# Fitting a nanobody to the mercury regulator MerR

Our target was the mercuric resistance operon regulatory protein, MerR, from Pseudomonadota, which switches on bacterial resistance genes in response to mercury.

Here is the target sequence: MGRGRTIGRAAEEAGVNVETIRYYHRQGLLPEPAGSSNGFREYPQSSVEQVRFIKRAQRLGFTLSEIKELLSLGGGHCEEVQALAEEKLSEMDARIRDLSRMRETLAGLLQGCREGEGNPECPIIRAVAGDEEQQKDDY

And here is the starting binder, a nanobody of 114 residues: QVQLVETGGGLVQPGGSLRLSCTASGFIFILYAMTWYRQAPGKQRELVAVISSDGSSTNYTDSVRGRFTISRDNTKNMVYLQMNSLKPEDTAVYYCNVQGTSSWGQGTQVTVSS

The predicted pose of the binder on its target:
Amino acid sequence: MGRGRTIGRAAEEAGVNVETIRYYHRQGLLPEPAGSSNGFREYPQSSVEQVRFIKRAQRLGFTLSEIKELLSLGGGHCEEVQALAEEKLSEMDARIRDLSRMRETLAGLLQGCREGEGNPECPIIRAVAGDEEQQKDDY
Amino acid sequence: QVQLVETGGGLVQPGGSLRLSCTASGFIFILYAMTWYRQAPGKQRELVAVISSDGSSTNYTDSVRGRFTISRDNTKNMVYLQMNSLKPEDTAVYYCNVQGTSSWGQGTQVTVSS
């Protein structure tokens, strides 16, 4: 392969826009490619894979701050990485429970709207407006 | 942010040995090939050795082939350069580098003299 990978090609391969890669550089999340002082930057395949890792971690709900923490730990100590991952799983579990409760509440309100023909006030509107009984039921 | 810290340099007599170490953090070490470069006074930085990301492939500049061995420990994010049969011409600051990037350590001085 005679040609280097530009930032645009790297972004395409990683499934992000160029600004995402520039942002990762500013945040210290990605090594600077060689040749930055001499013109076009040439991105190694390893950088594309690291961008993919960061994107996947973000989709799992990791913040960029948490991802920086993962990267700063370096090698050799799986226990700290495991602890951070376990913390994230606990956060995810709590989010899933919250979303499940919200889904059940909305489904119930929707059923009420369907059954309340001719009623000018929809239960969804009352719940959004802060009905005390609905808030308590959600706990 | 990428951090590379080289250690293990020093003064050694011709024919002696040194082992350089490079500790890496701030990037996904196992994805990257790693290199050692050196820079003698008044000269440009030159490639010394390269090791693939998984450690399965190595290459050396001709002047050090057979005397220097690059290795890595992916569980510790470390790169090593074992330097044997040292010559005065090996005197330089040695730098660890993430291949394909402008990420460099601060360097460690190796001096070979009587």

The site had a helical part, made of target S46, S47, E49, Q50 and F53 along with L71 and S72. The target's loops supplied the rest: G28, L29, P31 to A34, E42, P44 and G74 to G76. I number each chain sequentially, without an antibody scheme. Every structure and binding effect I describe was computed, and none was tested at the bench.

At the start, the binder's first hypervariable loop, CDR1, lay against the helical part, while CDR3 ran beside target P31 to A34. In the binder's framework, Q1, V2 and N77 also reached the site. A script then chose changes and applied each set to the best binder so far, which I call the working design.

## 1. Binder positions 31, 101 and 103

Design 1 examined L to R at position 31, T to L at 101 and S to Y at 103. Predicted binding was greatly diminished. Binder L31 had rested against target E49 and Q50, and binder T101 against target P31 and E32, which S103 only grazed. The new binder could not be placed reliably, so it had no contacts to interpret. Arginine near a glutamate might sound attractive, but there was no evidence of a salt bridge.

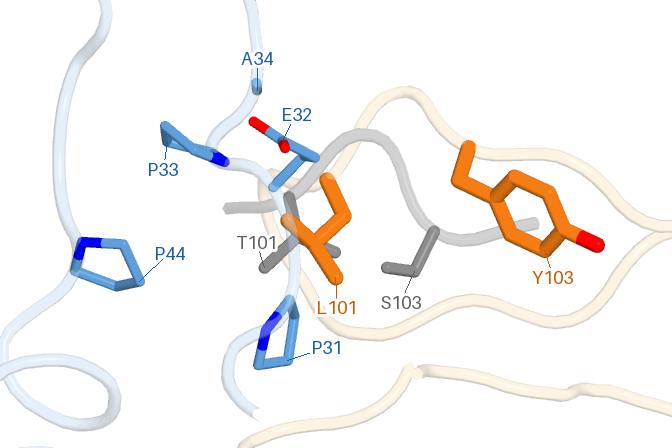
T to L at 101 and S to Y at 103 are overlaid on the earlier pose, with old side chains gray, new ones orange and target residues, including P31 and E32, blue. Each close-up shows one of several predicted models, with close polar atoms joined by dashes; a bond that most other predictions lack is treated as absent in the text.

## 2. Binder positions 31 and 100

Introducing L to T at position 31 and G to A at 100 sharply lowered predicted binding. Binder G100 had formed a backbone hydrogen bond with target A34, and now no dependable complex emerged. Threonine offers less nonpolar surface than leucine, and alanine restricts backbone shapes open to glycine, so either change could have been responsible.

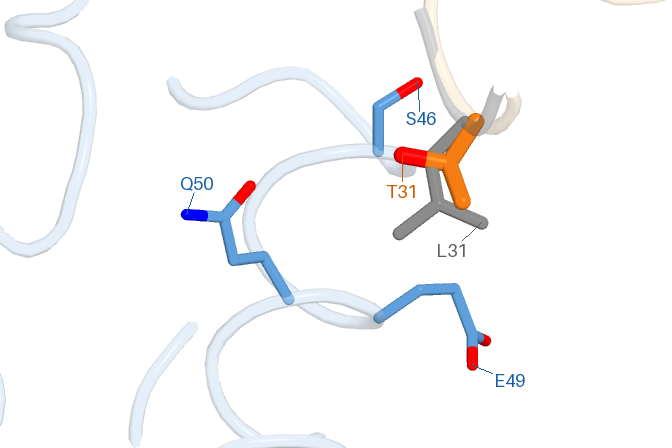
L to T at 31 is overlaid on the earlier pose beside target S46, E49 and Q50.

## 3. Binder positions 31, 99 and 101

In this binder, L to F at position 31, Q to E at 99 and T to D at 101 greatly reduced computed binding. Its placement became uncertain. Binder Q99 had only brushed target P44, but T101 had sat against target P31 and E32. Negative charge beside that glutamate may have been repelled, although the aspartate was not tested alone.

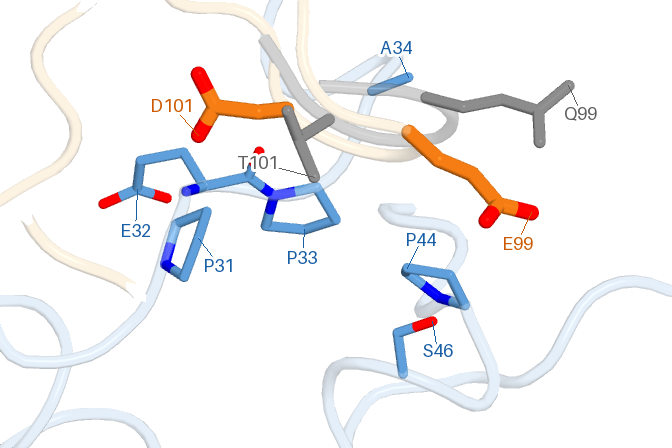
T to D at 101 and Q to E at 99 are overlaid on the earlier pose near target P31, E32 and P44.

## 4. Binder positions 27, 28 and 101

The thing to know about F to L at position 27, I to M at 28 and T to M at 101 is that together they greatly weakened the predicted interaction. Binder F27 and T101 had both touched target P31, while I28 had nestled among target Q50, F53 and L71. Flexible methionines may have held the loops less firmly than the branched residues did, but there was no trustworthy structure to check.

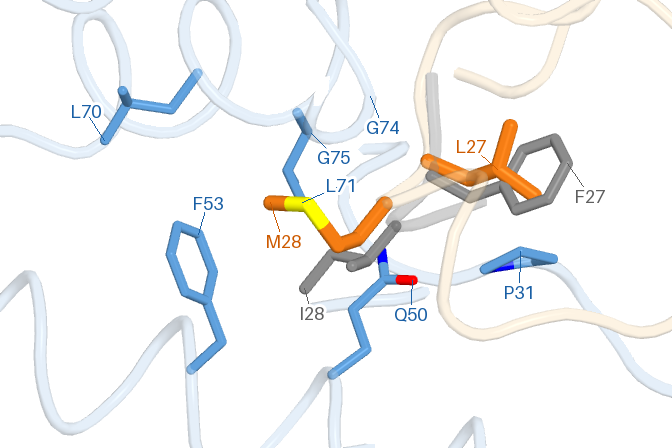
I to M at 28 and F to L at 27 appear with target P31, Q50, F53 and L71.

## 5. Binder positions 31, 32 and 100

As long as L to Q at position 31, Y to N at 32 and G to K at 100 were included, the binder was expected to fall far short of the working design. Binder Y32 had lain against target P31 and S46 and hydrogen-bonded to Q50. With its ring, the neighbouring leucine and the glycine all replaced, no clear binding mode remained, perhaps partly for lack of nonpolar surface. The starting sequence stayed the working design.

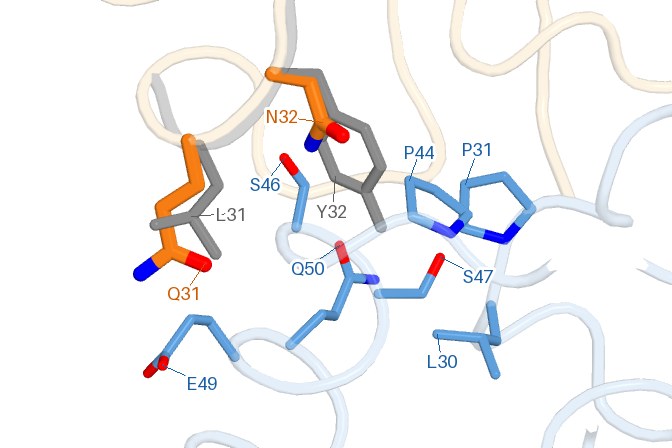
Y to N at 32 and L to Q at 31 are overlaid on the earlier pose near target P31, S46 and Q50.

## 6. Binder positions 27, 31 and 32

Under F to L at position 27, L to F at 31 and Y to W at 32, predicted binding was better. Binder F31 kept the backbone hydrogen bond to target S46 and the contacts with E49 and Q50, and it also reached F53. Binder W32 preserved the tyrosine's contacts, including a hydrogen bond to target Q50, and spread onto P44 and S47. Tryptophan offers a broader face while still carrying a hydrogen-bond donor, so the larger rings plausibly covered this surface more fully.

Meanwhile, binder L27 gave up target P31 and made a backbone hydrogen bond with L71. Binder N77 gained a hydrogen bond to the backbone of target L73, and binder I28 lost its side-chain contact with target Q50. The three changes shared the credit and were carried forward as the working design.

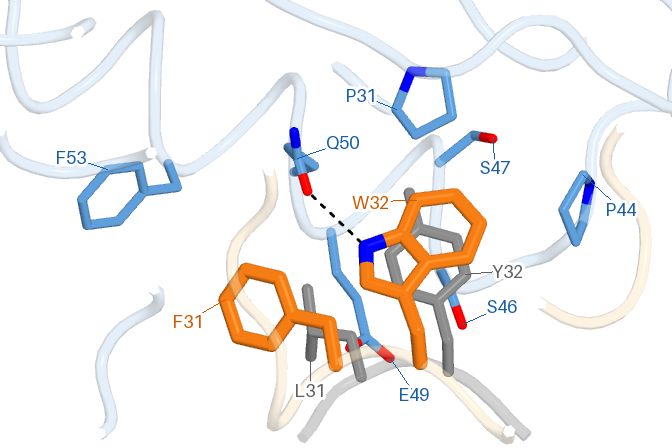
Y to W at 32 and L to F at 31 appear with target P31, P44, S47, Q50 and F53.

## 7. Binder positions 28 and 54

Design 7 examined I to V at position 28 and D to S at 54. Predicted binding was enhanced. The shorter V28 released target L71, kept F53 and settled against Q50. Binder N77 picked up target G75, while the hydrogen bonds from binder L27 and N77 to target L71 and L73 disappeared. Position 54, in CDR2, made no steady contact before or after, though removing its charge could have mattered indirectly. Both changes entered the working design.

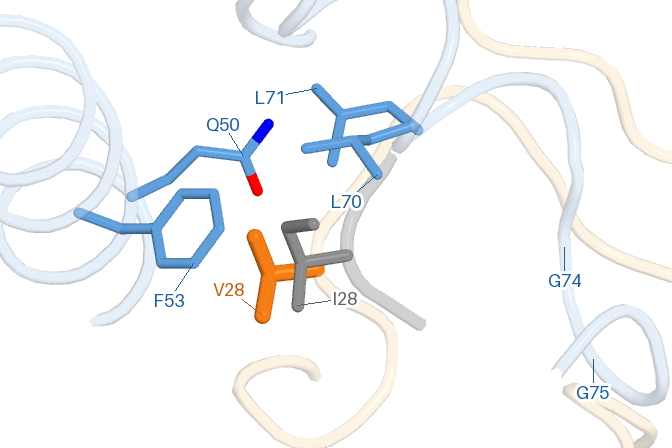
I to V at 28 appears with target Q50, F53 and L71.

## 8. Binder positions 31 and 32

Introducing F to Y at position 31 and W to F at 32 lowered computed binding steeply. Both residues stayed aromatic, yet the binder found no convincing placement. Phenylalanine could not supply the side-chain hydrogen bond that W32 had made to target Q50, and tyrosine added a hydroxyl that may have fitted poorly near target E49 and F53.

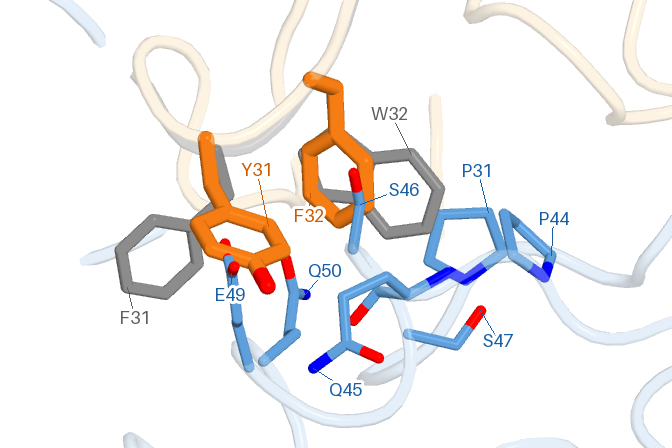
F to Y at 31 and W to F at 32 are overlaid on the earlier pose near target P44, S46, E49 and Q50.

## 9. Binder positions 28 and 31

In this binder, V to I at position 28 and F to M at 31 greatly reduced predicted binding. Binder I28 regained target L71, and M31 touched the same target residues as the phenylalanine had. The hydrogen bonds from binder L27 and N77 returned, while N77 left target G74 and G75. These contacts did not explain so large a drop. Perhaps a flexible methionine matched the surface less well than a flat ring.

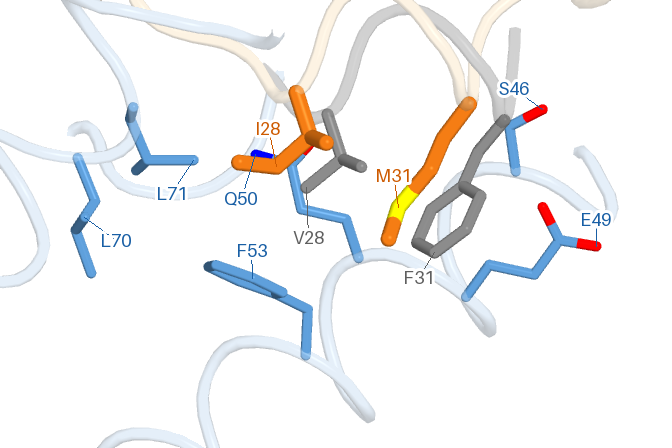
F to M at 31 and V to I at 28 appear with target E49, Q50, F53 and L71.

## 10. Binder positions 26, 100 and 103

The thing to know about G to M at position 26, G to W at 100 and S to L at 103 is that they severely weakened the modelled interaction. Binder G26 and G100 had made backbone hydrogen bonds with target L71 and A34, respectively. Bulky side chains may have prevented that close approach, although the new complex was too uncertain to tell.

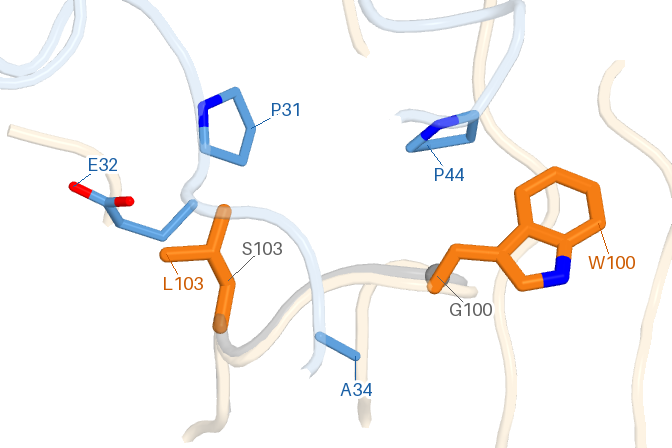
G to W at 100 and S to L at 103 are overlaid on the earlier pose near target P31, A34 and P44.

## 11. Binder positions 31, 32 and 102

With F to Y at position 31, W to Y at 32 and S to D at 102 included, the binder was predicted to trail the working design badly. No reliable arrangement was found. Tyrosine at 32 had covered less of the target than tryptophan earlier on. Binder S102 had also bonded to the backbone of target E32, so aspartate may have brought like charges together.

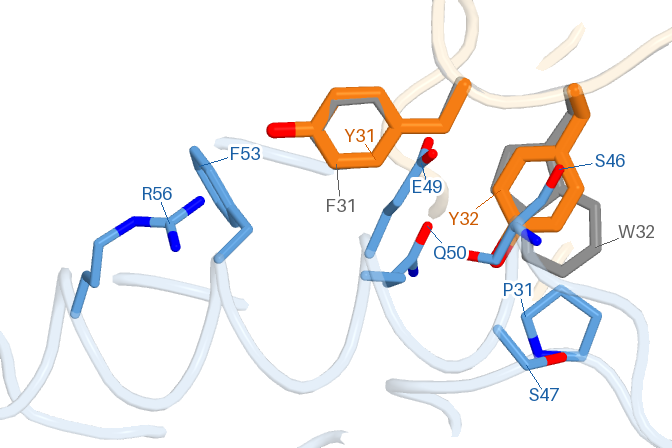
F to Y at 31 and W to Y at 32 are overlaid on the earlier pose near target S46, Q50 and F53.

## 12. Binder positions 27, 31 and 100

Under L to I at position 27, F to L at 31 and G to Y at 100, computed binding was far worse. The binder lost any well-defined position. Its L27 had only skimmed target Q50 and L71, so the likelier costs were losing the ring against target F53 and crowding the backbone near target A34.

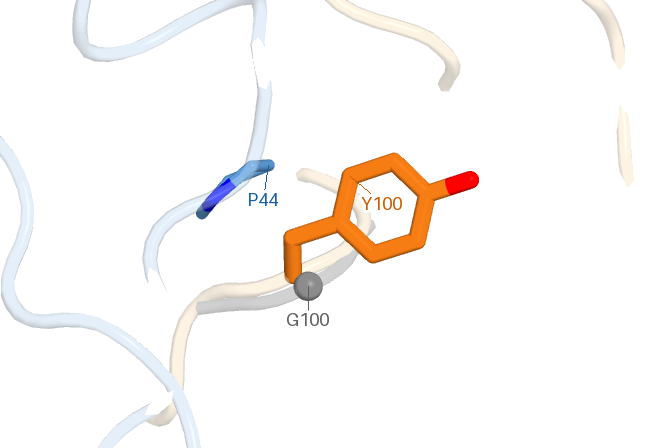
G to Y at 100 is overlaid on the earlier pose beside target P44.

## 13. Binder positions 102 and 103

Design 13 examined S to R at position 102 and S to G at 103. Predicted binding was greatly diminished, and no credible complex formed even with CDR1 untouched. Binder S102 had paired through its backbone with target E32, while S103 had hardly reached target P31. Glycine may have loosened that stretch, or arginine may have disturbed it.

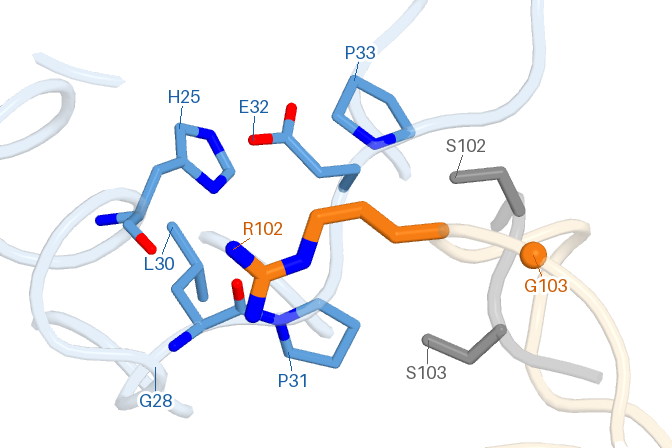
S to R at 102 and S to G at 103 are overlaid on the earlier pose near target P31, E32 and P33.

## 14. Binder positions 31 and 103

Introducing F to W at position 31 and S to R at 103 sharply lowered modelled binding. The new contacts could not be established. Tryptophan may have been too large for the place binder F31 occupied against target E49, Q50 and F53, but the long, charged arginine near target P31 was also a suspect.

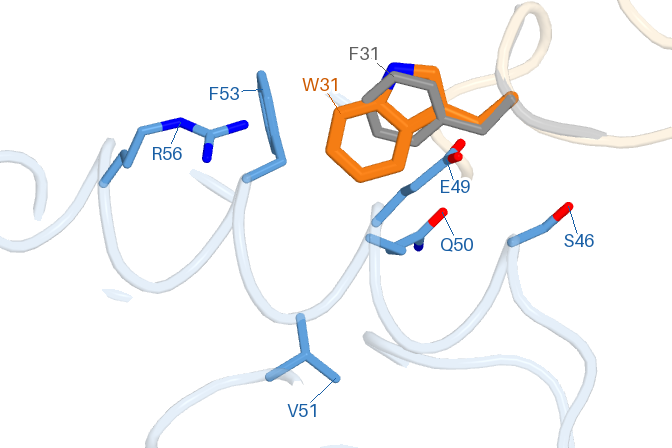
F to W at 31 is overlaid on the earlier pose beside target E49, Q50 and F53.

## 15. Binder positions 27, 31 and 101

In this binder, L to F at position 27, F to V at 31 and T to M at 101 greatly reduced expected binding, leaving its placement unresolved. Position 27 simply regained its original residue. Valine was probably too short to reach target F53 as the ring had, and methionine may have upset the threonine's fit against target P31.

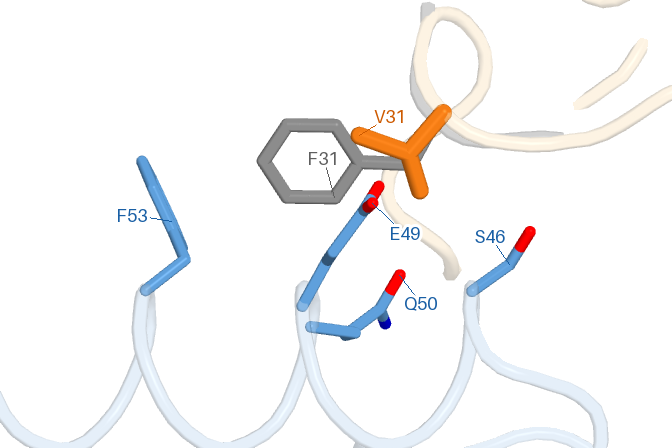
F to V at 31 is overlaid on the earlier pose beside target S46, E49, Q50 and F53.

## 16. Binder positions 28, 31 and 32

The thing to know about V to I at position 28, F to Y at 31 and W to Y at 32 is that they greatly weakened the computed interaction. Each change looked conservative, but all three original residues had touched target Q50. Reshaping them together may have spoiled a shared fit, and no dependable structure resulted.

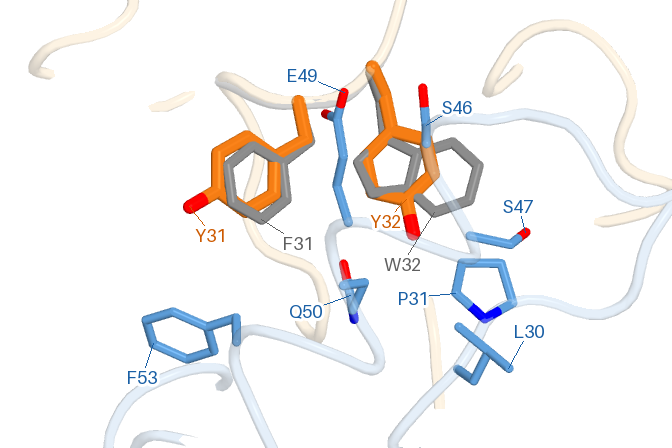
W to Y at 32 and F to Y at 31 are overlaid on the earlier pose near target P31, Q50 and F53.

## 17. Binder positions 28 and 102

As long as V to A at position 28 and S to R at 102 were included, the binder was predicted to underperform the working design. Binder A28 held on to target Q50 but lost F53. Binder R102 kept the backbone bond with target E32, leaned against that residue and hydrogen-bonded to the backbone of P33, but it also approached the positive target R41. Lost nonpolar contact and charge repulsion may have outweighed the gains. Since arginine could be accommodated here, it probably did not explain design 13 alone.

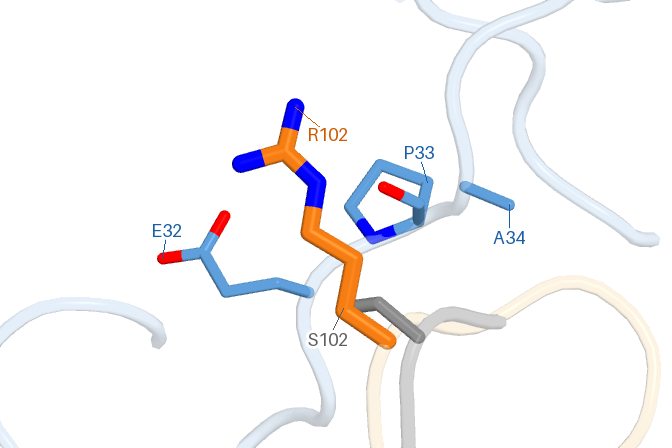
S to R at 102 appears with target E32, P33 and A34.

## 18. Binder positions 31, 100 and 101

Under F to L at position 31, G to R at 100 and T to I at 101, predicted binding was far worse. The changes removed the ring beside target F53 and altered the residues facing target A34 and P31. Both loops may have suffered, but without a reliable placement their contributions could not be separated.

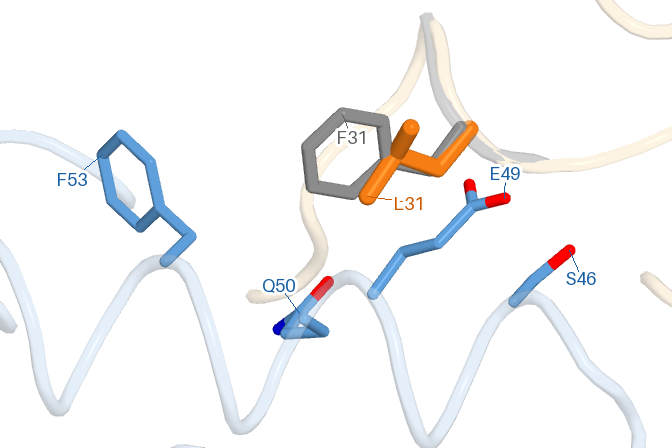
F to L at 31 is overlaid on the earlier pose beside target S46, E49, Q50 and F53.

## What the predictions favored

The best binder overall was design 7: QVQLVETGGGLVQPGGSLRLSCTASGLVFIFWAMTWYRQAPGKQRELVAVISSSGSSTNYTDSVRGRFTISRDNTKNMVYLQMNSLKPEDTAVYYCNVQGTSSWGQGTQVTVSS

It carried F to L at position 27, I to V at 28, L to F at 31, Y to W at 32 and D to S at 54. Its predicted binding was far better than the starting binder's, and its interface was modelled with moderate confidence.

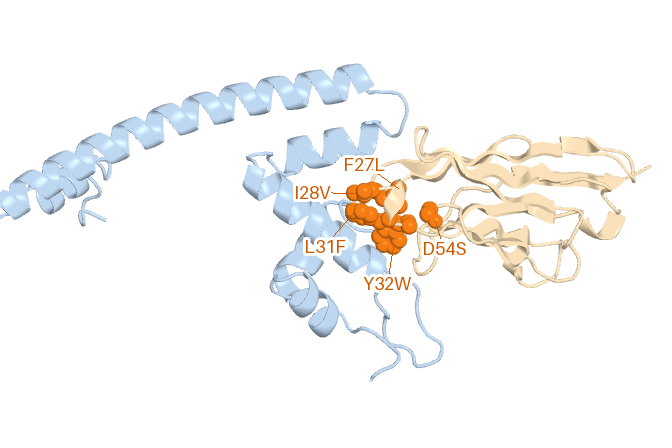
The whole final complex shows the target in pale blue and the binder in pale orange, with side chains that differ from the start as orange spheres.

So what did this target want? The predictions favored a nonpolar CDR1 cluster around target Q50: a compact valine at binder position 28, a phenylalanine at 31 reaching target F53, and a tryptophan at 32 combining broad coverage with a hydrogen bond. Backbone hydrogen bonds from binder Q1, G26, G100 and S102 surrounded that cluster. Binder V2 and T101 rested on target P31, and binder N77 on target G74 and G75.

The predictions disfavored designs that replaced the binder's glycines at 26 or 100, exchanged F31 or W32 even for other aromatics, shrank position 28 to alanine, or added bulk or charge along 99 to 103. Those changes always came in groups, so each preference remained an inference. Taken together, they favored closely fitted nonpolar side chains against the target's helices and small, uncharged residues along its loop.